Nanobody variants against an SCP2 domain-containing protein

The surface this nanobody covers is a largely helical patch on an SCP2 domain-containing protein from Nitrospirota. It mixes hydrophobic side chains with polar and charged ones and extends onto a neighboring loop.

The target sequence is: MHRRRYGSRATMTPPALKAFFQALPRALDRDAAEDLDAVYQFDLSGPQGGQYVVKIQDGACVVEEGRHPDPHVTLAMAGEDCMKVLNGQLSGPSVLMSGRLRITGDIGLAMQLKALFPTLT

The starting nanobody is: QWQLVESGGGLVQAGGSLRLSCTASGFTYPNKQRGWYRQTAGNEREWVAFIFAGDLESYADSVKGRFTISRDNAKNTVYLQMNSLKPEDTAVYYCAAFDDPGDKDSWGQGTPVTVSS

Predicted starting complex, target first:
């Protein structure tokens, strides 16, 4: 059966950030994560958002929903902007330079995210 | 002007297989996030499978191990391979390409799948 949707822009409910973060460990570059011990806190605001903890230790990645008591680095942005970056509508550099992404804590660890998950960019 | 074209639905016996296709055109950006939803009679639309940048896949629990999402970038097409089909998989299937949220009325008619027992 053949169906078409038309519009001035594509419309879909964005993929749930929860589903993305649950899948994220499978995208880890284990070599890049070797000897790394890091706790990333993602604080994604708005109705599309959520709080996610990404723990990297001994070449493995575990993701939990919620807030970690003492993360090494916190990345904060609107959940909608995060989804746009993942979809290729916004670039990582543009959200950082425009102030849409706020990083607190170990900025060096934040910069390592591209190396840890190289296929997501 | 963008568009999404769904196909591949039909009638199949339980235990059988179907492959759905969704071809996109007219987008001005990569649309790295693509997905499939389904809707059964009397229920809300539910997600089935998402594919993200780098071909990272995520599945609803009810279809894990039976369904596979994949894409062919040269054809701008996303597939849903549905194996070991069950009567409870009977639904209208909708493909989706992520974009700005907010146009709730853009869902098309979908592609119907009927799995007979």
């Amino acid at each position: 059966m053949h169906r078409r949707r038309y519009g001035s822009r594509a419309t879909m409910t964005p993929p749930a950030l929860k589903a993305f973060f649950q899948a994220l460990p499978r995208a880890l570059d284990r070599d890049a994560a070797e000897d790394l011990d890091a706790v990333y806190q993602f604080d994604l605001s708005g109705p599309q958002g959520g709080q996610y903890v990404v723990k990297i230790q001994d070449g493995a990645c575990v993701v939990e929903e919620g807030r970690h008591p003492d993360p090494h680095v916190t990345l904060a942005m609107a959940g909608e902007d995060c989804m746009k970056v993942l979809n290729g509508q916004l670039s990582g550099p543009s959200v950082l330079m425009s102030g849409r992404l706020r990083i607190t804590g170990d900025i060096g660890l934040a910069m390592q995210l591209k190396a840890l998950f190289p296929t997501l960019t | 002007q963008w568009q999404l074209v769904e196909s591949g639905g039909g009638l199949v016996q339980a235990g059988g297989s179907l492959r759905l296709s969704c071809t996109a055109s007219g987008f001005t950006y990569p649309n790295k996030q693509r997905g499939w939803y389904r809707q059964t009679a009397g229920n809300e639309r539910e997600w089935v499978a998402f594919i993200f940048a780098g071909d990272l896949e995520s599945y609803a629990d009810s279809v894990k191990g039976r369904f596979t999402i994949s894409r062919d970038n040269a054809k701008n097409t996303v597939y849903l391979q549905m194996n070991s089909l069950k009567p409870e998989d009977t639904a209208v299937y909708y493909c989706a390409a992520f974009d700005d949220p907010g146009d709730k009325d853009s869902w098309g008619q979908g592609t119907p799948v009927t799995v007979s027992s």

All structures and outcomes here are computed predictions, not measurements. Numbering runs sequentially along each chain, without an antibody scheme.

At the start, the binder's CDR2 loop lies over target Ala19, Phe20 and Leu120. CDR1 meets the target from Met83 to Gln89, and CDR3 sits alongside. Each round edits the current lead, initially the starting nanobody, and is compared with it. Edits carry forward only when the prediction improves.

What does P30S+K32A+S58I do? The variant is predicted to bind far worse. The binder shifts, its position 30 leaves target Gly88, and position 32 loses its backbone hydrogen bonds to target Asn87. In CDR2, Ile58 touches target Ala19 and Phe20 but cannot make serine's hydrogen bond to the Ala19 backbone. The three effects cannot be separated here.

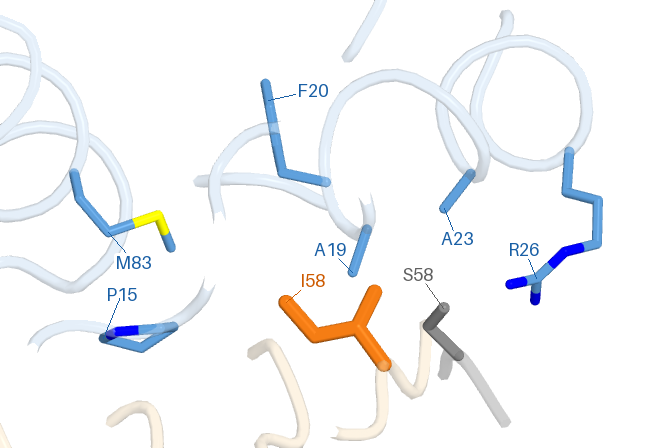
S58I near target Ala19 and Phe20, with the old side chain gray, the new one orange and target residues blue. Throughout, dashed lines are the polar contacts of just the one model drawn; the text goes by what most predictions agree on, which may be fewer bonds.

How does D105E fare in CDR3? Predicted binding is about the same. Binder Asp105 has no stable partner, and the longer glutamate only grazes target Tyr6 and Pro14. A shift also brings binder Trp107 against Tyr6, without evident benefit.

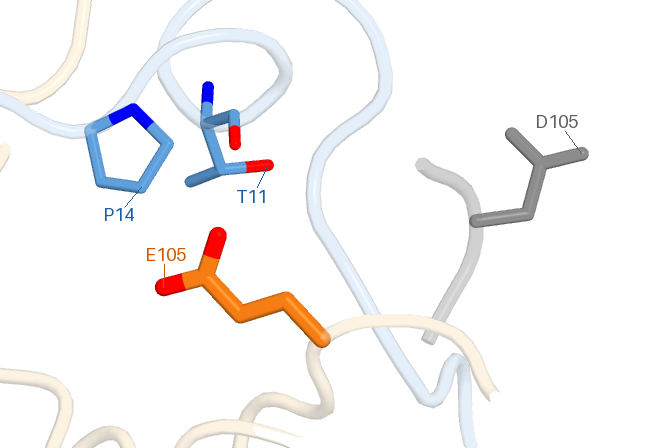
D105E near target Thr11 and Pro14, with the old binder overlaid on the new pose.

What about P30S alone? It is predicted to bind worse. Binder Pro30 rests against target Gly88, whereas serine, in a shifted pose, just brushes target Asn87. Proline restricts the backbone, so it may help shape CDR1 as well as supply a contact.

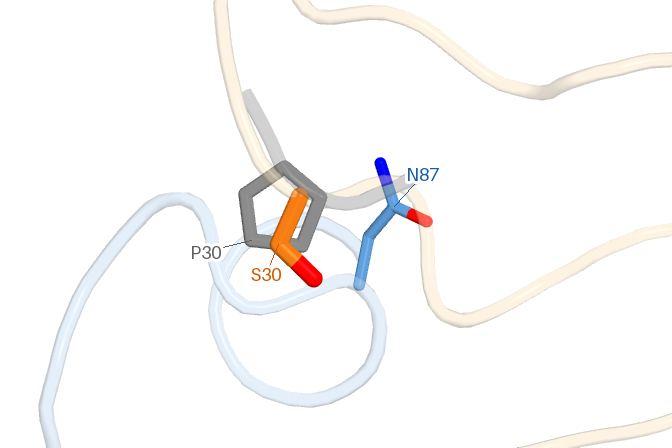
P30S beside target Asn87, with the old binder overlaid on the new pose.

What follows from A53V+A97Y? This pair is predicted to bind worse. Binder Val53 keeps alanine's contact with target Leu120, while Tyr97 loses a faint one with target Met12. Binder Asp99 gains a hydrogen bond to target Asn87, but backbone bonds from binder Lys32 and Gly54 to target Asn87 and Thr119 disappear. Added bulk at either site may displace the loops.

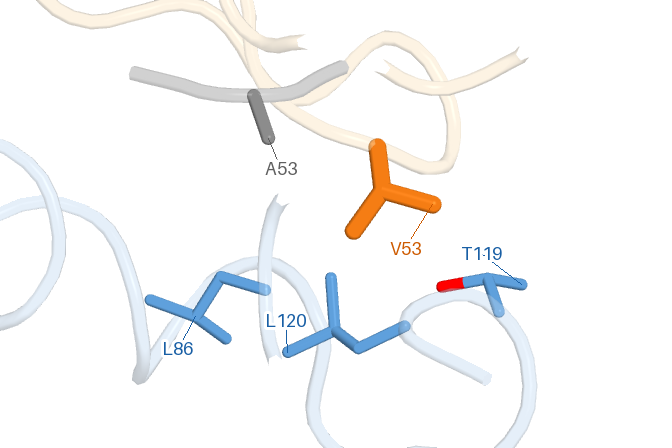
A53V among target Leu86, Thr119 and Leu120.

What happens with F52R in CDR2? The design is predicted to bind far worse, and no reliable bound arrangement emerges. Binder Phe52 lies against target Ala19 and Phe20, a nonpolar surface that probably offers little to compensate for burying arginine's charge.

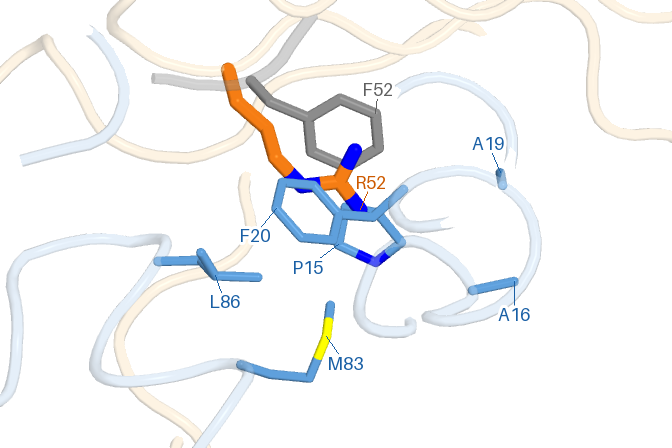
F52R placed on the earlier pose, near target Ala16, Ala19 and Phe20.

And F52I at the same site? It too is predicted to bind far worse, with no dependable placement. Isoleucine is hydrophobic but shorter and branched, which suggests that target Ala19 and Phe20 favor the reach and flat shape of the phenyl ring.

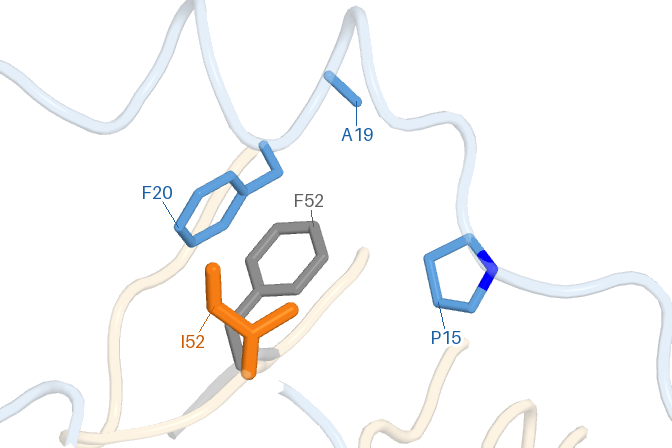
F52I placed on the earlier pose, near target Pro15, Ala19 and Phe20.

Where does Y29N+P101L leave the design? It is predicted to bind worse. Binder Asn29 loses tyrosine's contact with target Gln89, and position 101 in CDR3 moves from target Glu80 to Met83. Binder Gln33 gains a hydrogen bond to the backbone of target Leu86, but binder Lys32 loses its bonds to target Asn87, suggesting that CDR1 sits less securely.

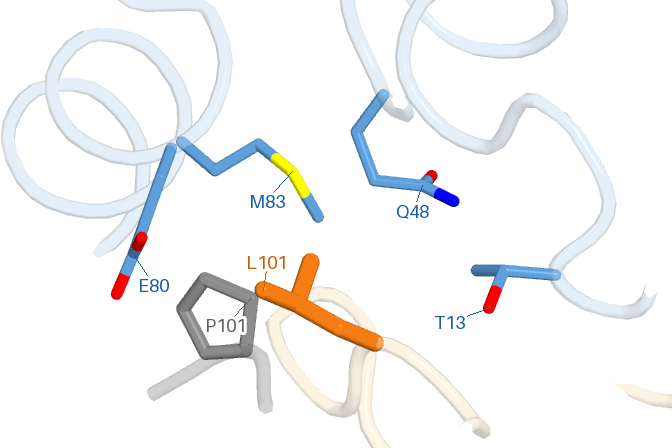
P101L near target Glu80 and Met83, with the old binder overlaid on the new pose.

How does K32H compare? The variant is predicted to bind worse. Binder His32 still touches target Asn87, but the backbone hydrogen bonds are gone, and binder Pro30 leaves target Gly88. Since those bonds come from the main chain, the edit probably acts by repositioning the loop.

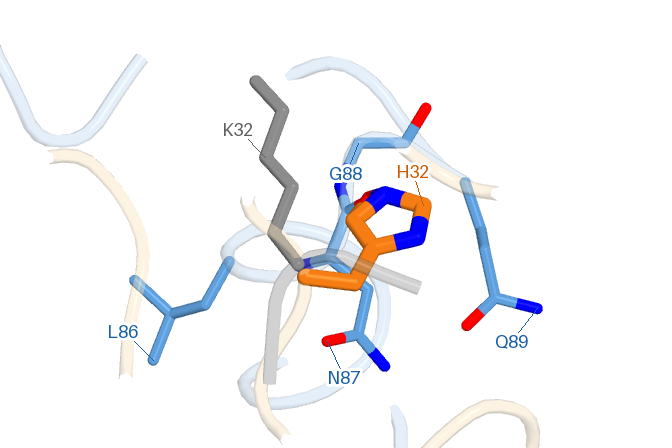
K32H near target Asn87 and Gly88, with the old binder overlaid on the new pose.

What comes of F52Y+L56T+D103G? The combination is predicted to bind far worse and cannot be placed with confidence. Binder Leu56 nestles among target Phe20, Ala23, Arg26, Ala27 and Leu120, a space that small, polar threonine may fill poorly. Binder Tyr52 adds a hydroxyl at a nonpolar site, while Asp103 has no lasting contact to lose. The CDR2 edits are plausible causes, though neither is isolated.

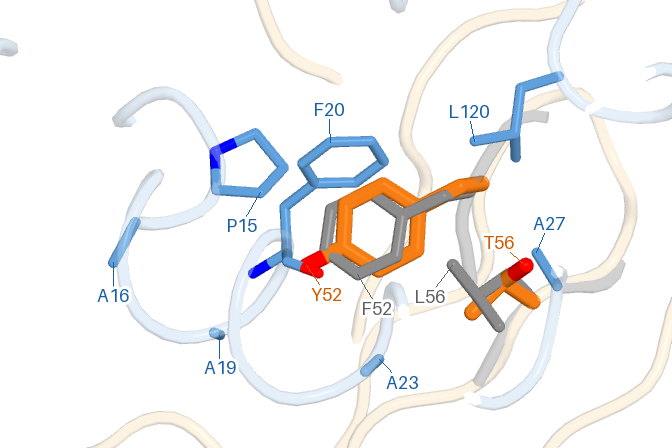
F52Y+L56T placed on the earlier pose, near target Ala19, Phe20, Ala23 and Leu120.

What is the effect of F52E+F98H+D103S? This variant is also predicted to bind far worse, and its position is uncertain. It replaces the binder's Phe52, on target Ala19 and Phe20, and its Phe98, on target Met83. Charged or polar replacements probably suit these surfaces poorly, but each edit's share is unknown.

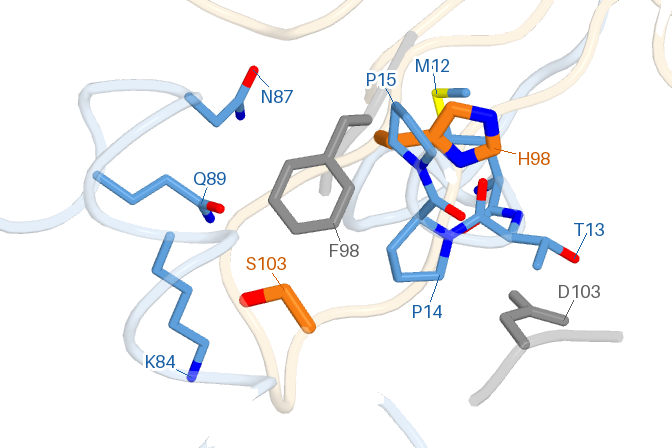
F98H+D103S placed on the earlier pose, near target Met12, Lys84 and Asn87.

What does Y29L do in CDR1? The binder is predicted to bind far worse. Its Leu29 makes no lasting contact where tyrosine meets target Gln89. Its Pro30 also leaves target Gly88, and its Lys32 loses the hydrogen bonds to target Asn87. The aromatic ring may therefore help seat the whole loop.

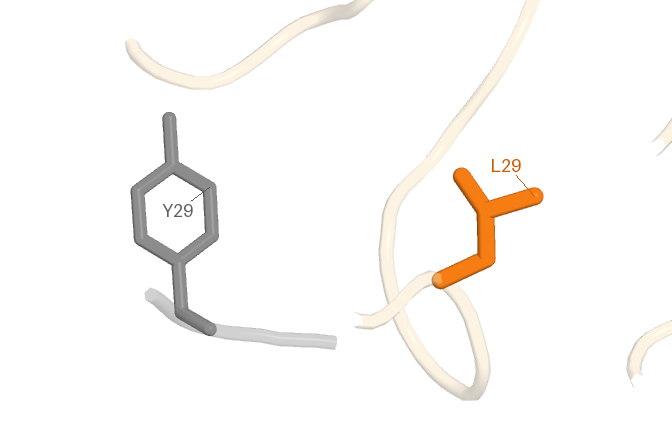
Y29L with the old binder overlaid on the new pose and no target residue near enough to draw.

How does K32H+Q33T turn out? It is predicted to bind better and becomes the current lead. Binder His32 only skims target Asn87. Binder Thr33 gives up glutamine's hydrogen bond to the backbone of target Met83, but rests against that residue and bonds to Asn87 through both backbone and side chain. Because K32H alone is unfavorable, the gain points to Q33T, whose methyl and hydroxyl seem suited to this mixed surface.

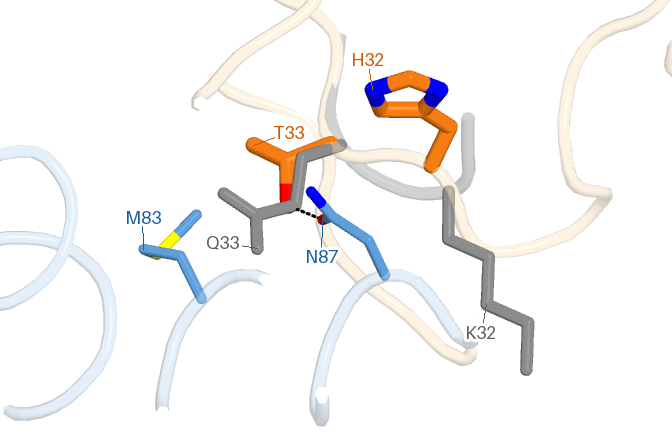
K32H+Q33T beside target Met83 and Asn87, with the old binder overlaid on the new pose.

What changes with E57T+D105E? Predicted binding stays essentially level. Binder position 57 bonds to target Arg26 through its backbone, which threonine also provides. Binder position 105 finds no regular partner either way, and binder Trp107 slips off target Met12 at no apparent cost.

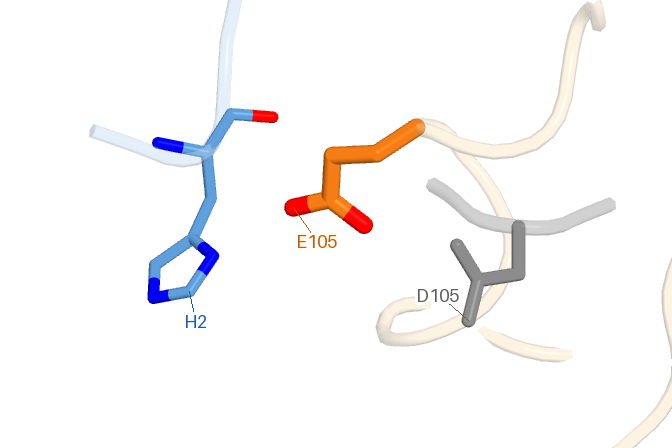
D105E near target His2, with the old binder overlaid on the new pose.

What about Y29F+H32G+S58N? This design is predicted to bind better, and all three edits enter the current lead. Binder Phe29 stays on target Gly88 and Gln89, and binder Gly32 remains marginal. Where the preceding lead's Ser58 simply touches target Ala19, asparagine hydrogen bonds to that residue's backbone and to target Gln22, and reaches target Ala23. That is a plausible source of the gain, though unproven, since binder Tyr37 and Trp47 also pick up target Met12 and Pro15.

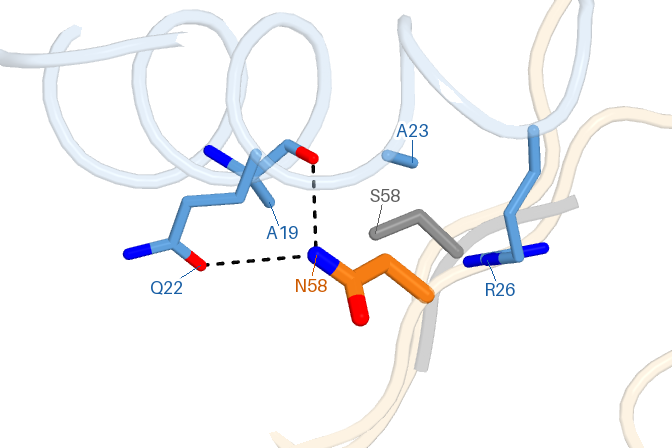
S58N among target Ala19, Gln22, Ala23 and Arg26.

How does D105E behave in this setting? It is predicted to bind about as well as the current lead. Binder Asp105 now touches target Arg9 and hydrogen bonds to target Thr13. Glutamate instead lies against target Met12 and bonds to its backbone, apparently an even trade.

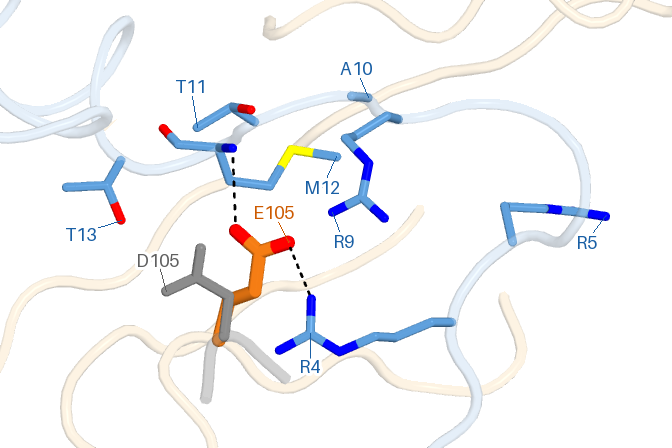
D105E near target Arg9, Met12 and Thr13.

What results from G32D+L56F+D105I? The variant is predicted to bind far worse, with no trustworthy pose. Phenylalanine may crowd the space binder Leu56 fills between target Phe20, Ala23 and Leu120. Binder Asp32 adds charge near target Asn87, and binder Ile105 cannot keep the side-chain bond to target Thr13. Any of these could contribute.

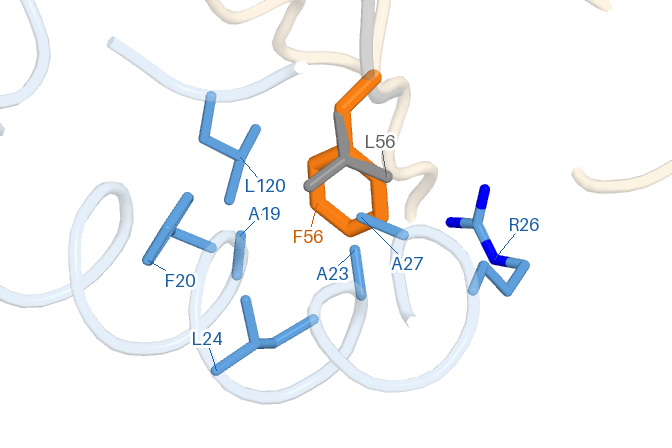
L56F placed on the earlier pose, among target Phe20, Ala23, Ala27 and Leu120.

How does G32N+N58I+D103K fare? It is predicted to bind far worse. Binder Ile58 touches target Ala16, Ala19 and Phe20 but forfeits the hydrogen bonds to target Ala19 and Gln22. Reversing the charge of binder Asp103 removes its salt bridge with target Lys84. In the shifted CDR1, Asn32 has no firm contact and Thr33 loses its backbone bond to target Asn87. Lost polar pairings may outweigh the added hydrophobic contact.

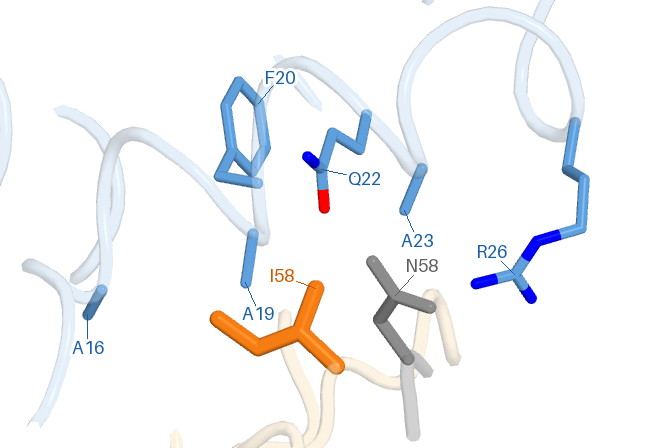
N58I near target Ala16, Ala19, Phe20 and Gln22.

What happens with F29Y? The design is predicted to bind better and takes over as the current lead. Both rings lie against target Gly88 and Gln89, and elsewhere binder Tyr37 loses its packing against target Met12. No new hydrogen bond appears for the hydroxyl, so the contacts do not explain the gain.

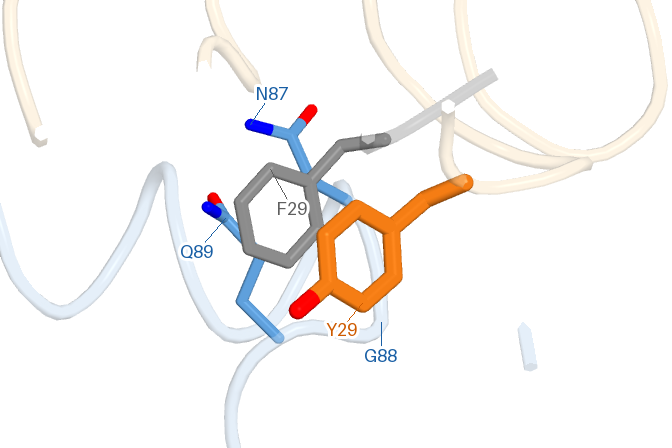
F29Y beside target Asn87, Gly88 and Gln89.

What does T33L do? It is predicted to bind worse. Binder Leu33 keeps the contact with target Met83 and the backbone bond to target Asn87, and even reaches target Met12. It lacks threonine's hydroxyl bond to Asn87, however, which may matter more. Binder Phe98 and Asp99 also come away from target Ala16 and Asn87.

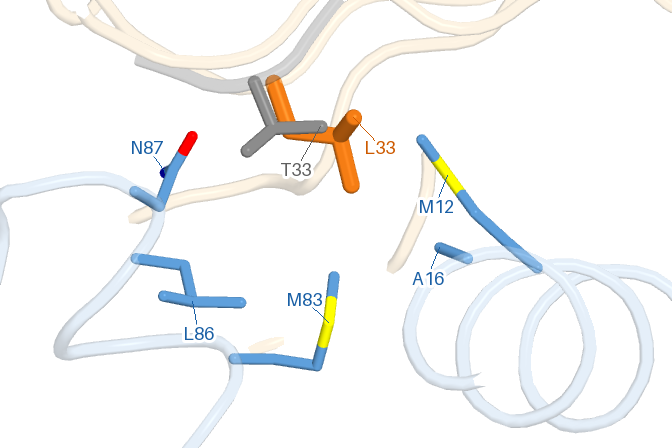
T33L among target Met12, Met83 and Asn87.

The best design overall comes from the F29Y round. It differs from the start by K32G+Q33T+S58N and is predicted to bind far better, with a confidently modelled interface.

Its sequence is: QWQLVESGGGLVQAGGSLRLSCTASGFTYPNGTRGWYRQTAGNEREWVAFIFAGDLENYADSVKGRFTISRDNAKNTVYLQMNSLKPEDTAVYYCAAFDDPGDKDSWGQGTPVTVSS

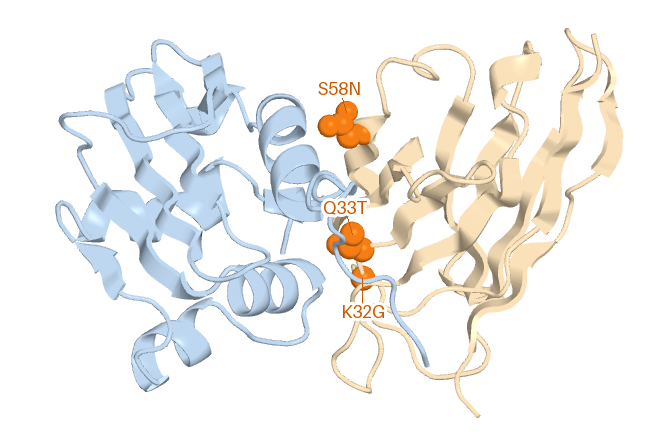
The whole final complex, with the target pale blue, the binder pale orange and side chains that differ from the start as orange spheres.

What does this target want from a binder? Around target Ala16, Ala19, Phe20 and Leu120, the predictions favor closely fitted hydrophobic side chains, notably binder Phe52 and Leu56, flanked by Trp47, Phe50 and Ala53. The evidence is most direct for Phe52, since Leu56 changes only alongside other edits. At the patch's edge they appear to favor a hydrogen-bonding residue, binder Asn58, facing target Gln22.

From target Met83 to Gln89, they favor an aromatic at binder position 29, preferably tyrosine, proline at 30 and a small, polar threonine at 33, with glycine tolerated at 32. Binder Phe98 covers target Met83 and bonds to target Asn87 through its backbone, while binder Asp103 pairs with target Lys84.

The predictions argue against charged or aliphatic replacements at binder position 52, leucine at 29 or 33 and, less certainly, isoleucine at 58 or a different size at 56. They show little preference between aspartate and glutamate at 105. Overall, they favor keeping the hydrophobic center intact without trading the surrounding hydrogen bonds for more nonpolar bulk.